Mutations in a nanobody designed against the protease Prp

The nanobody covers a surface of helices, strands and loops on Prp, the ribosomal processing cysteine protease of Peptoniphilus. All structures, and every verdict on whether a mutation strengthens, weakens or maintains binding, are computed rather than measured.

Target sequence: MTEIVFFSSNNIFLGFEAKGHAYADNDSEEIVCAGISALTQTFYFSLLELLNFDESDIYDKQTDGYLMIRVNRKLADNEKVQLLFNSLKLGLDLIRMQFSENLKIEIQEVQND

Starting nanobody: QVQLQESGGGLVQAGGSLRLSCAASGGTSRIKVMAWFRQAPGKAREFAAGINTKDGSTDYEDSVKGRFTISRDNAKNTMYLQMNSLKPEDTAVYYCAAIVFIGLFSLRRAESYNYWGKGTQVTVSS

A model of the two together, with the target as the first chain:
């Protein structure tokens, strides 16, 4: 089971968090993790390569079975960035439709003080 | 593009030590994890040790734990594997590998790694 939470504030996506591993003897978990990894990696490098963000513009924590990517609100409040977030969520939703037991997706409202 | 070059392999008697080096070049600021894999003749390539370049945390396969130490010199973009108390079963080609994005696959799986060196031979005689 992989769990993904999108962080949102006033309908602006700010980031996401993904937790989970594919178990070696579970083909569905492996397919789902491959799809999630492709989509999240494409999102991350789209910020860097297509939108020319510096690495310092992206707050990320990447460890075994854990991925978090966050962009400050000023940078996130951008049509192209929001298109990338919505595209990521769309791709993950499409995976979930085929693998509903392997992927959970939530949106969490966060407060900006 | 990240490029990896191993060195330090060779022939050593059982109980001896070797230090492997892996020099990284090209786009090295994007490297998130570096690891050593090894492949014995007729066997699959298997994880030996890994290091997270951001927080320095390490991981070791059980058969090498306590004998091998992975480290990294950030200034030189070089990873090291100190191999002590070597055994004949440690004989393998040792590969340096790197990840520029940590997916949700295990970091012990070869498929998680984006870049690979050409390998260096380690032979441990009895």

Numbering is sequential along each chain and follows no antibody scheme. All mutations are in the binder, and each design is built on and compared with the current lead, initially the starting sequence.

Design 1, R109G, removes a long, positive side chain from CDR3. The starting nanobody cannot be placed reliably on the target, so the arginine's partners are unknown. Predicted binding is essentially unchanged and the placement stays uncertain. R109 is retained.

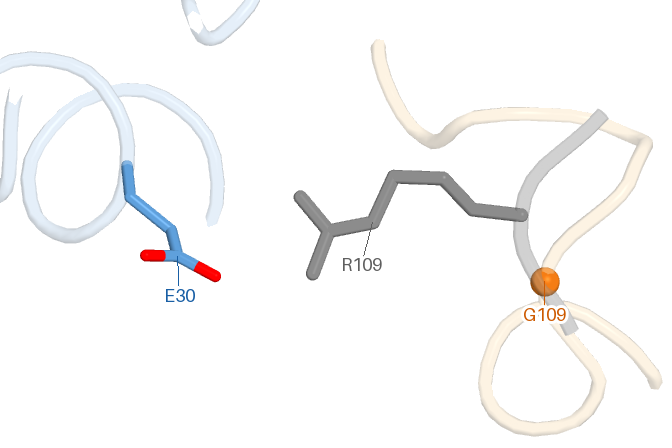
R109G near target E30, with the old side chain in gray, the new one in orange and the target in blue. In every panel, a dashed line is a polar contact in that particular model; the discussion ignores those that don't recur across predictions.

Design 2, G103I, puts a branched side chain on a CDR3 glycine whose contacts are likewise undefined. The mutation is expected to hurt and is dropped. The loop may need the small size or flexibility of glycine, but no dependable model shows this.

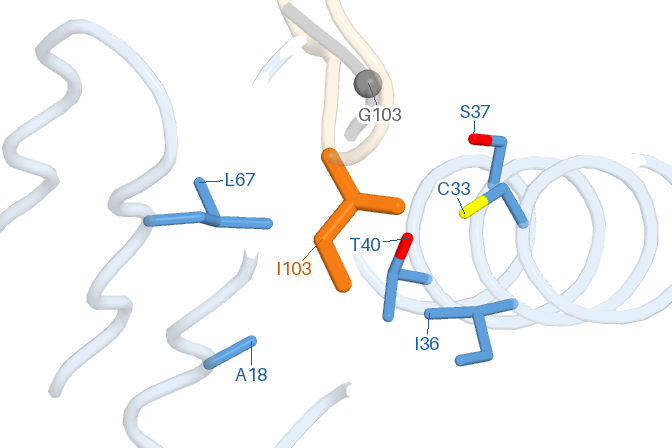
G103I with target A18, C33, I36, S37, T40 and L67.

Design 3, V100L, lengthens a hydrophobic CDR3 residue, again with no known partners. The calculation strongly favors it, and it becomes the current lead. The complex can now be modelled with confidence, yet L100 only grazes target F45. So slight a contact hardly explains the gain; leucine may instead help CDR3 settle into a shape that fits the target.

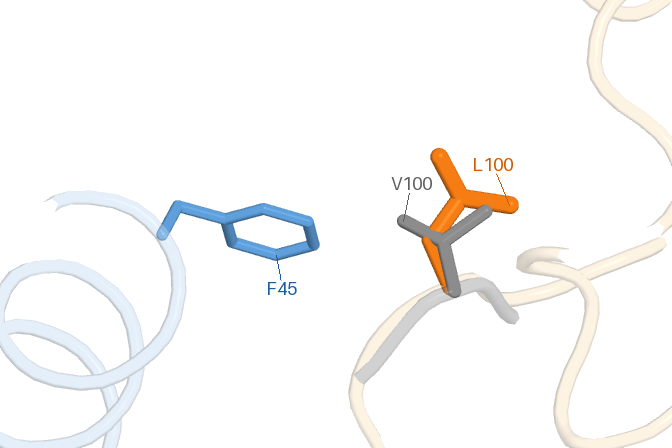
V100L beside target F45.

Design 4, F105G, removes a CDR3 ring that rests on helical target residues A34 and S37. It is disfavored and set aside. G105 merely brushes target A22 and D64, and other contacts shift, with binder R30 losing its salt bridge to target E55. The ring probably fills space against the helix and steadies the loop.

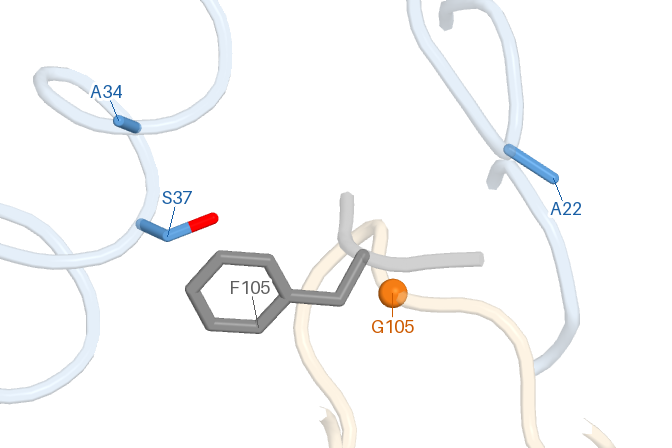
F105G with target A22, A34 and S37.

Design 5, L107R, replaces a CDR3 leucine lying against target D64. This is expected to hurt, so the current lead stands. R107 forms a salt bridge and a backbone hydrogen bond with D64, but binder L104 loses its contact with target C33 and its backbone hydrogen bond to target S37. The rearrangement may cost more than the charge pair returns.

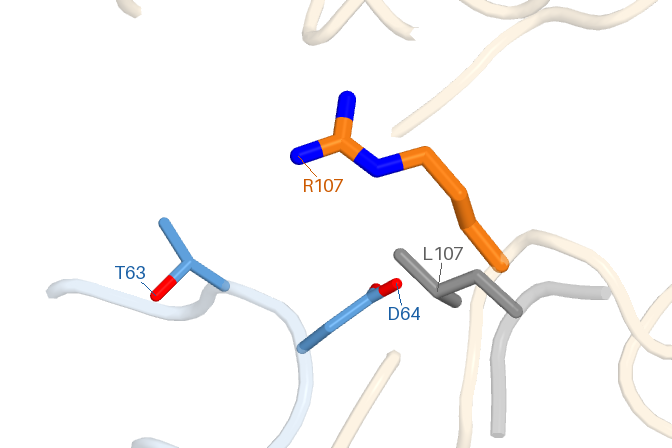
L107R beside target T63 and D64.

Design 6 is K32R+I99L+L107R. In CDR1, K32 hydrogen bonds to target Y44, pairs with D60 and leans on Q62; in CDR3, I99 has no lasting target contact and L107 touches target D64. The combination is favored and becomes the current lead. R32 keeps the lysine's partners, L99 still makes no consistent contact, and R107 pairs with target D64. Binder R30 gains packing against target F45 and L48, and binder K54 a salt bridge to target D60, while some other contacts lapse. Since L107R alone is disfavored, one or both of its companions seem to compensate or change its setting, but their effects cannot be separated.

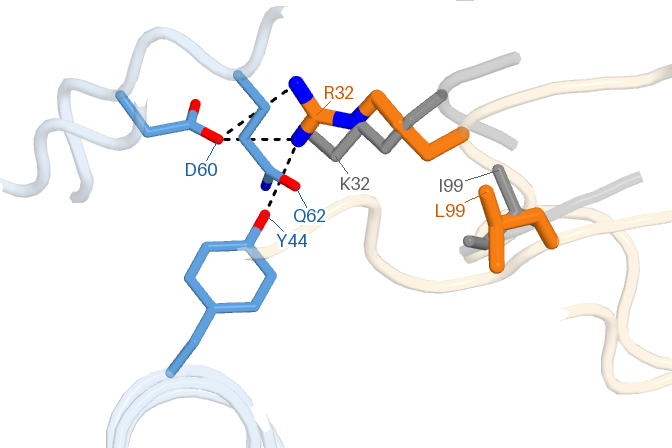
K32R and I99L with target Y44, D60 and Q62.

Design 7, R107K, exchanges the arginine that holds target D64 through a salt bridge and a backbone hydrogen bond. The calculation has no clear preference, and R107 stays. Lysine makes both interactions, suggesting that either positive side chain suits this aspartate.

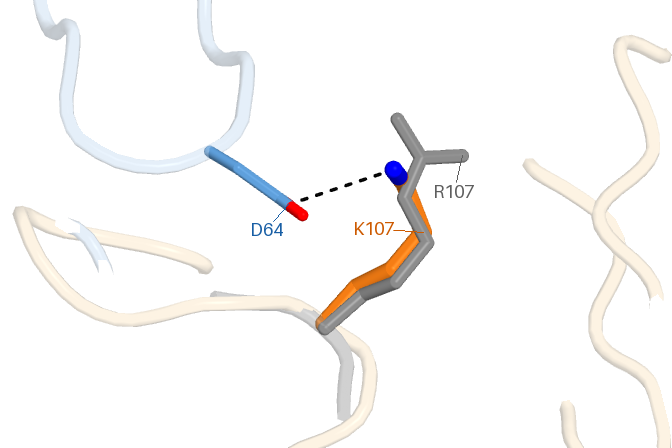
R107K beside target D64.

Design 8, S106L, enlarges a CDR3 serine that sits against target A22, Y23 and D64 and shares a main-chain hydrogen bond with A22. It is expected to hurt greatly and is discarded. L106 still touches A22 and Y23 but loses the hydrogen bond and the D64 contact, while binder F105 leaves target E30 and C33. Leucine is probably too bulky to let the two backbones meet.

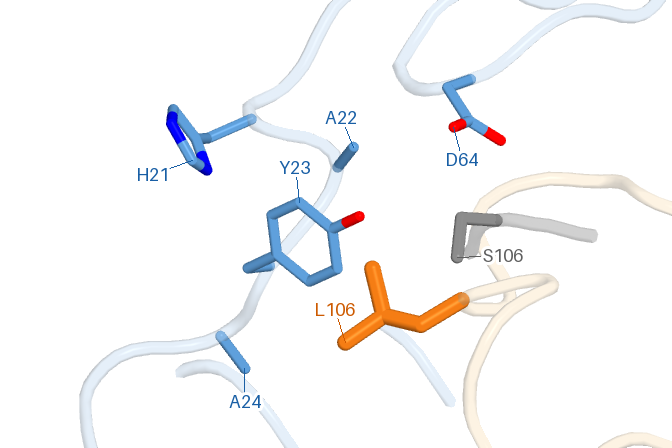
S106L among target H21, A22, Y23, A24 and D64.

Design 9, I102S, puts a small polar residue in place of a CDR3 isoleucine that rests on target Q62 and bonds to it through its backbone. The calculation strongly disfavors the swap. S102 adds a side-chain hydrogen bond to Q62, but binder R32 no longer lies against that glutamine, and backbone bonds along CDR3 are reshuffled. The new polar contact apparently cannot replace nonpolar bulk, and the current lead is unchanged.

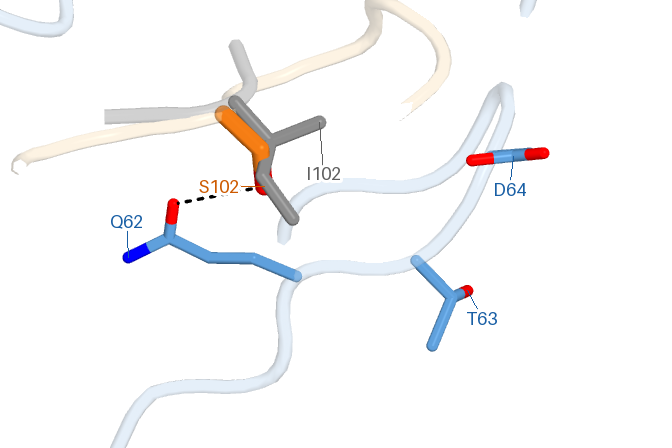
I102S with target Q62, T63 and D64.

Design 10, R30H, alters a CDR1 arginine that lies across target F45 and L48 and forms salt bridges with target E49 and E55. The predicted effect is neutral, and R30 is kept. H30 touches F45 and hydrogen bonds to both glutamates, which may be an adequate substitute for the charge pairs.

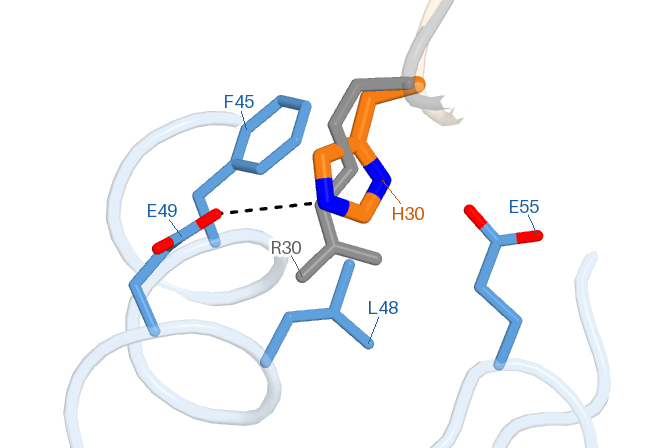
R30H with target F45, L48, E49 and E55.

Design 11, I102L, moves the branch point of the side chain resting on target Q62. It is expected to help, and this design becomes the current lead. L102 keeps both the packing and the backbone bond to Q62 and also reaches target T63. Binder N52 regains a hydrogen bond to the backbone of target Q62, and binder L104 meets target K19 and Y66, though a few contacts elsewhere are lost. Taken with the serine result, this suggests that both hydrophobic bulk and its shape matter along this strand.

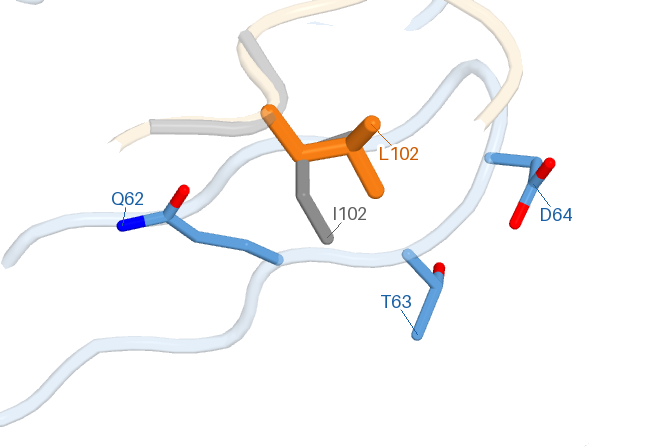
I102L with target Q62, T63 and D64.

Design 12 is R32N+F101Y+S106G. R32 engages target Y44, D60 and Q62; F101, in CDR3, fills a pocket of target T40, Q41, Y44, F45, Q62, L67 and I69; and S106 touches target A22 and Y23 and now hydrogen bonds to D64. The set is disfavored and not adopted. N32 retains only the Q62 contact. Y101 adds hydrogen bonds to T40 and Q41 but loses I69, and G106 keeps only the main-chain bond to A22. The lost salt bridge, the hydroxyl in the pocket and a looser loop are all plausible causes.

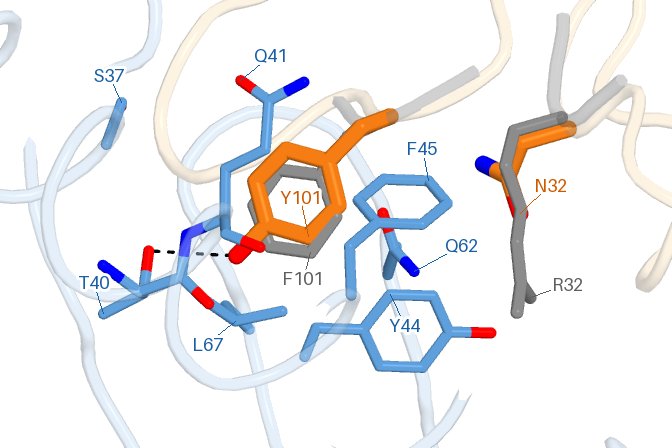
F101Y and R32N with target residues including T40, Q41, Y44, F45 and Q62.

Design 13, L100I, replaces the leucine that skims target F45 with its isomer. It is expected neither to help nor to hurt, and L100 remains. I100 and binder R30 both settle against F45, so closer contact with this ring seems to add little.

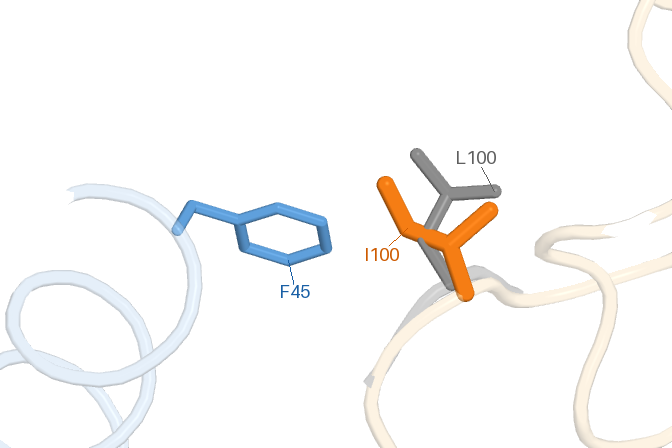
L100I beside target F45.

Design 14, L104E, introduces a negative charge where a CDR3 leucine nestles among target A18, K19, I36 and Y66. It is strongly disfavored and left behind. E104 keeps A18 and Y66 and adds a main-chain hydrogen bond with target G65, but loses K19 and I36. Taking a carboxylate out of water into this largely nonpolar site is the likely penalty, and no salt bridge to K19 offsets it.

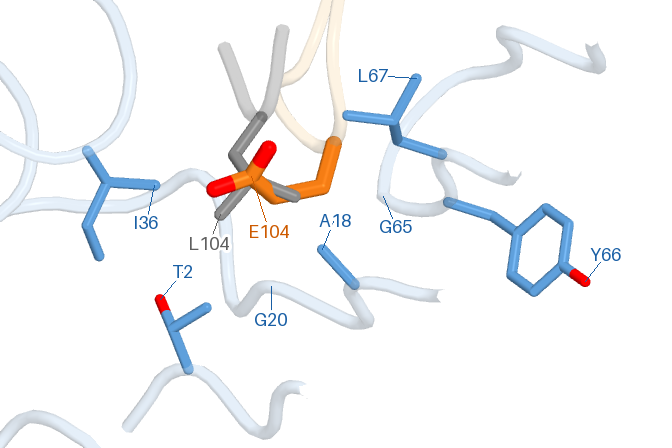
L104E with target residues including A18, I36, G65 and Y66.

Design 15 is D55E+F105S+R107L. Binder D55, in CDR2, lightly contacts target T63; F105 covers target C33, A34 and S37; and R107 pairs with target D64. Together the mutations are expected to hurt badly, and none is kept. Binder E55 makes only glancing contact with target D60, K61 and Q62. S105 trades the helix packing for a main-chain bond with target G65, and L107 keeps the backbone bond to D64 without the salt bridge. Loss of the ring and of the charge may both contribute.

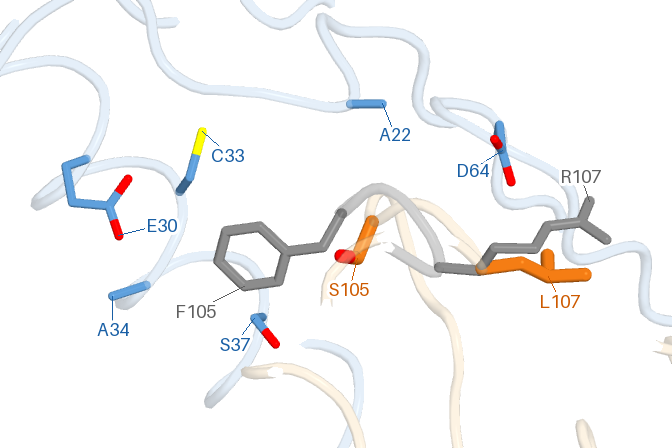
F105S and R107L with target A22, E30, C33, A34, S37 and D64.

Design 16, D55E+F105G+R107L, changes the same residues, which face target T63, the helix around A34, and D64, respectively. The calculation disfavors it, though less severely than design 15. Binder E55 lies against target K61, G105 and L107 scarcely reach the target, and binder R109 loses a salt bridge to target E30. The two designs differ only at position 105, so glycine seems better tolerated than serine in this setting, for reasons the contacts do not reveal.

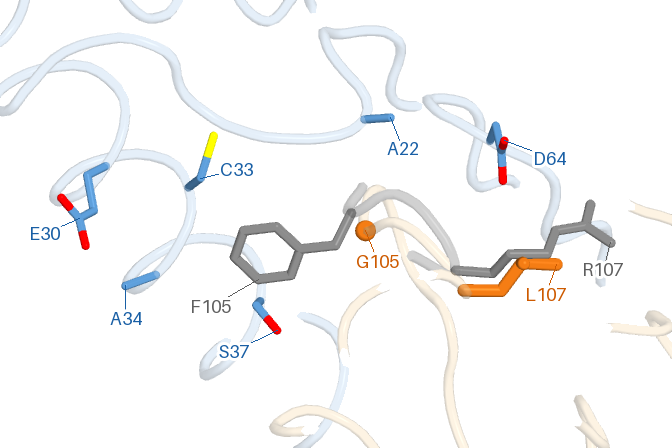
F105G and R107L with target A22, E30, C33, A34, S37 and D64.

The best overall is design 11, which carries K32R+I99L+V100L+I102L+L107R. It has a confidently modelled interface and is predicted to bind far better than the starting nanobody.

Final sequence: QVQLQESGGGLVQAGGSLRLSCAASGGTSRIRVMAWFRQAPGKAREFAAGINTKDGSTDYEDSVKGRFTISRDNAKNTMYLQMNSLKPEDTAVYYCAALLFLGLFSRRRAESYNYWGKGTQVTVSS

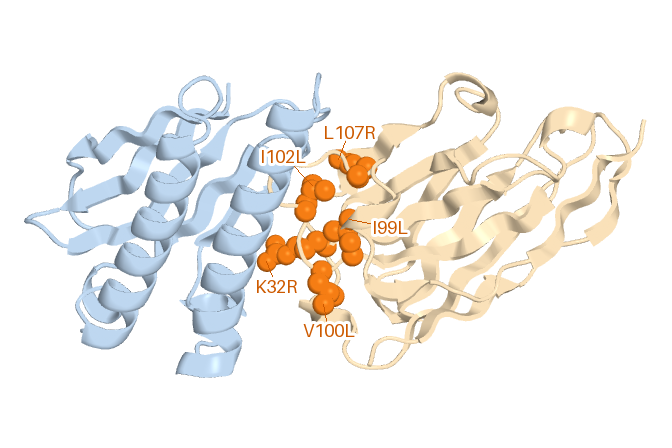
The final complex, with the target in pale blue, the binder in pale orange and the side chains that differ from the start as orange spheres.

The predictions favor a binder whose CDR3 lays hydrophobic side chains between the target's helix and strands. F101 occupies the pocket around target Y44 and L67, although it is never mutated alone. Position 102 prefers leucine to isoleucine against target Q62 and T63, L104 suits the nonpolar site by target A18 and I36, and the ring of F105 covers target C33, A34 and S37. Leucine or isoleucine is favored over valine at 100, perhaps for loop shape, as are the small G103 and S106 over the larger residues tried.

Around this core, the favored designs meet acidic target residues with positive or hydrogen-bonding groups: arginine or histidine at 30 for target E49 and E55, arginine at 32 for target D60, and arginine or lysine at 107 for target D64, the last supported only alongside K32R+I99L. The predictions argue against bulk at 103 or 106, serine at 102, a negative charge at 104 and removal of the ring at 105, even where the substitute gains a hydrogen bond.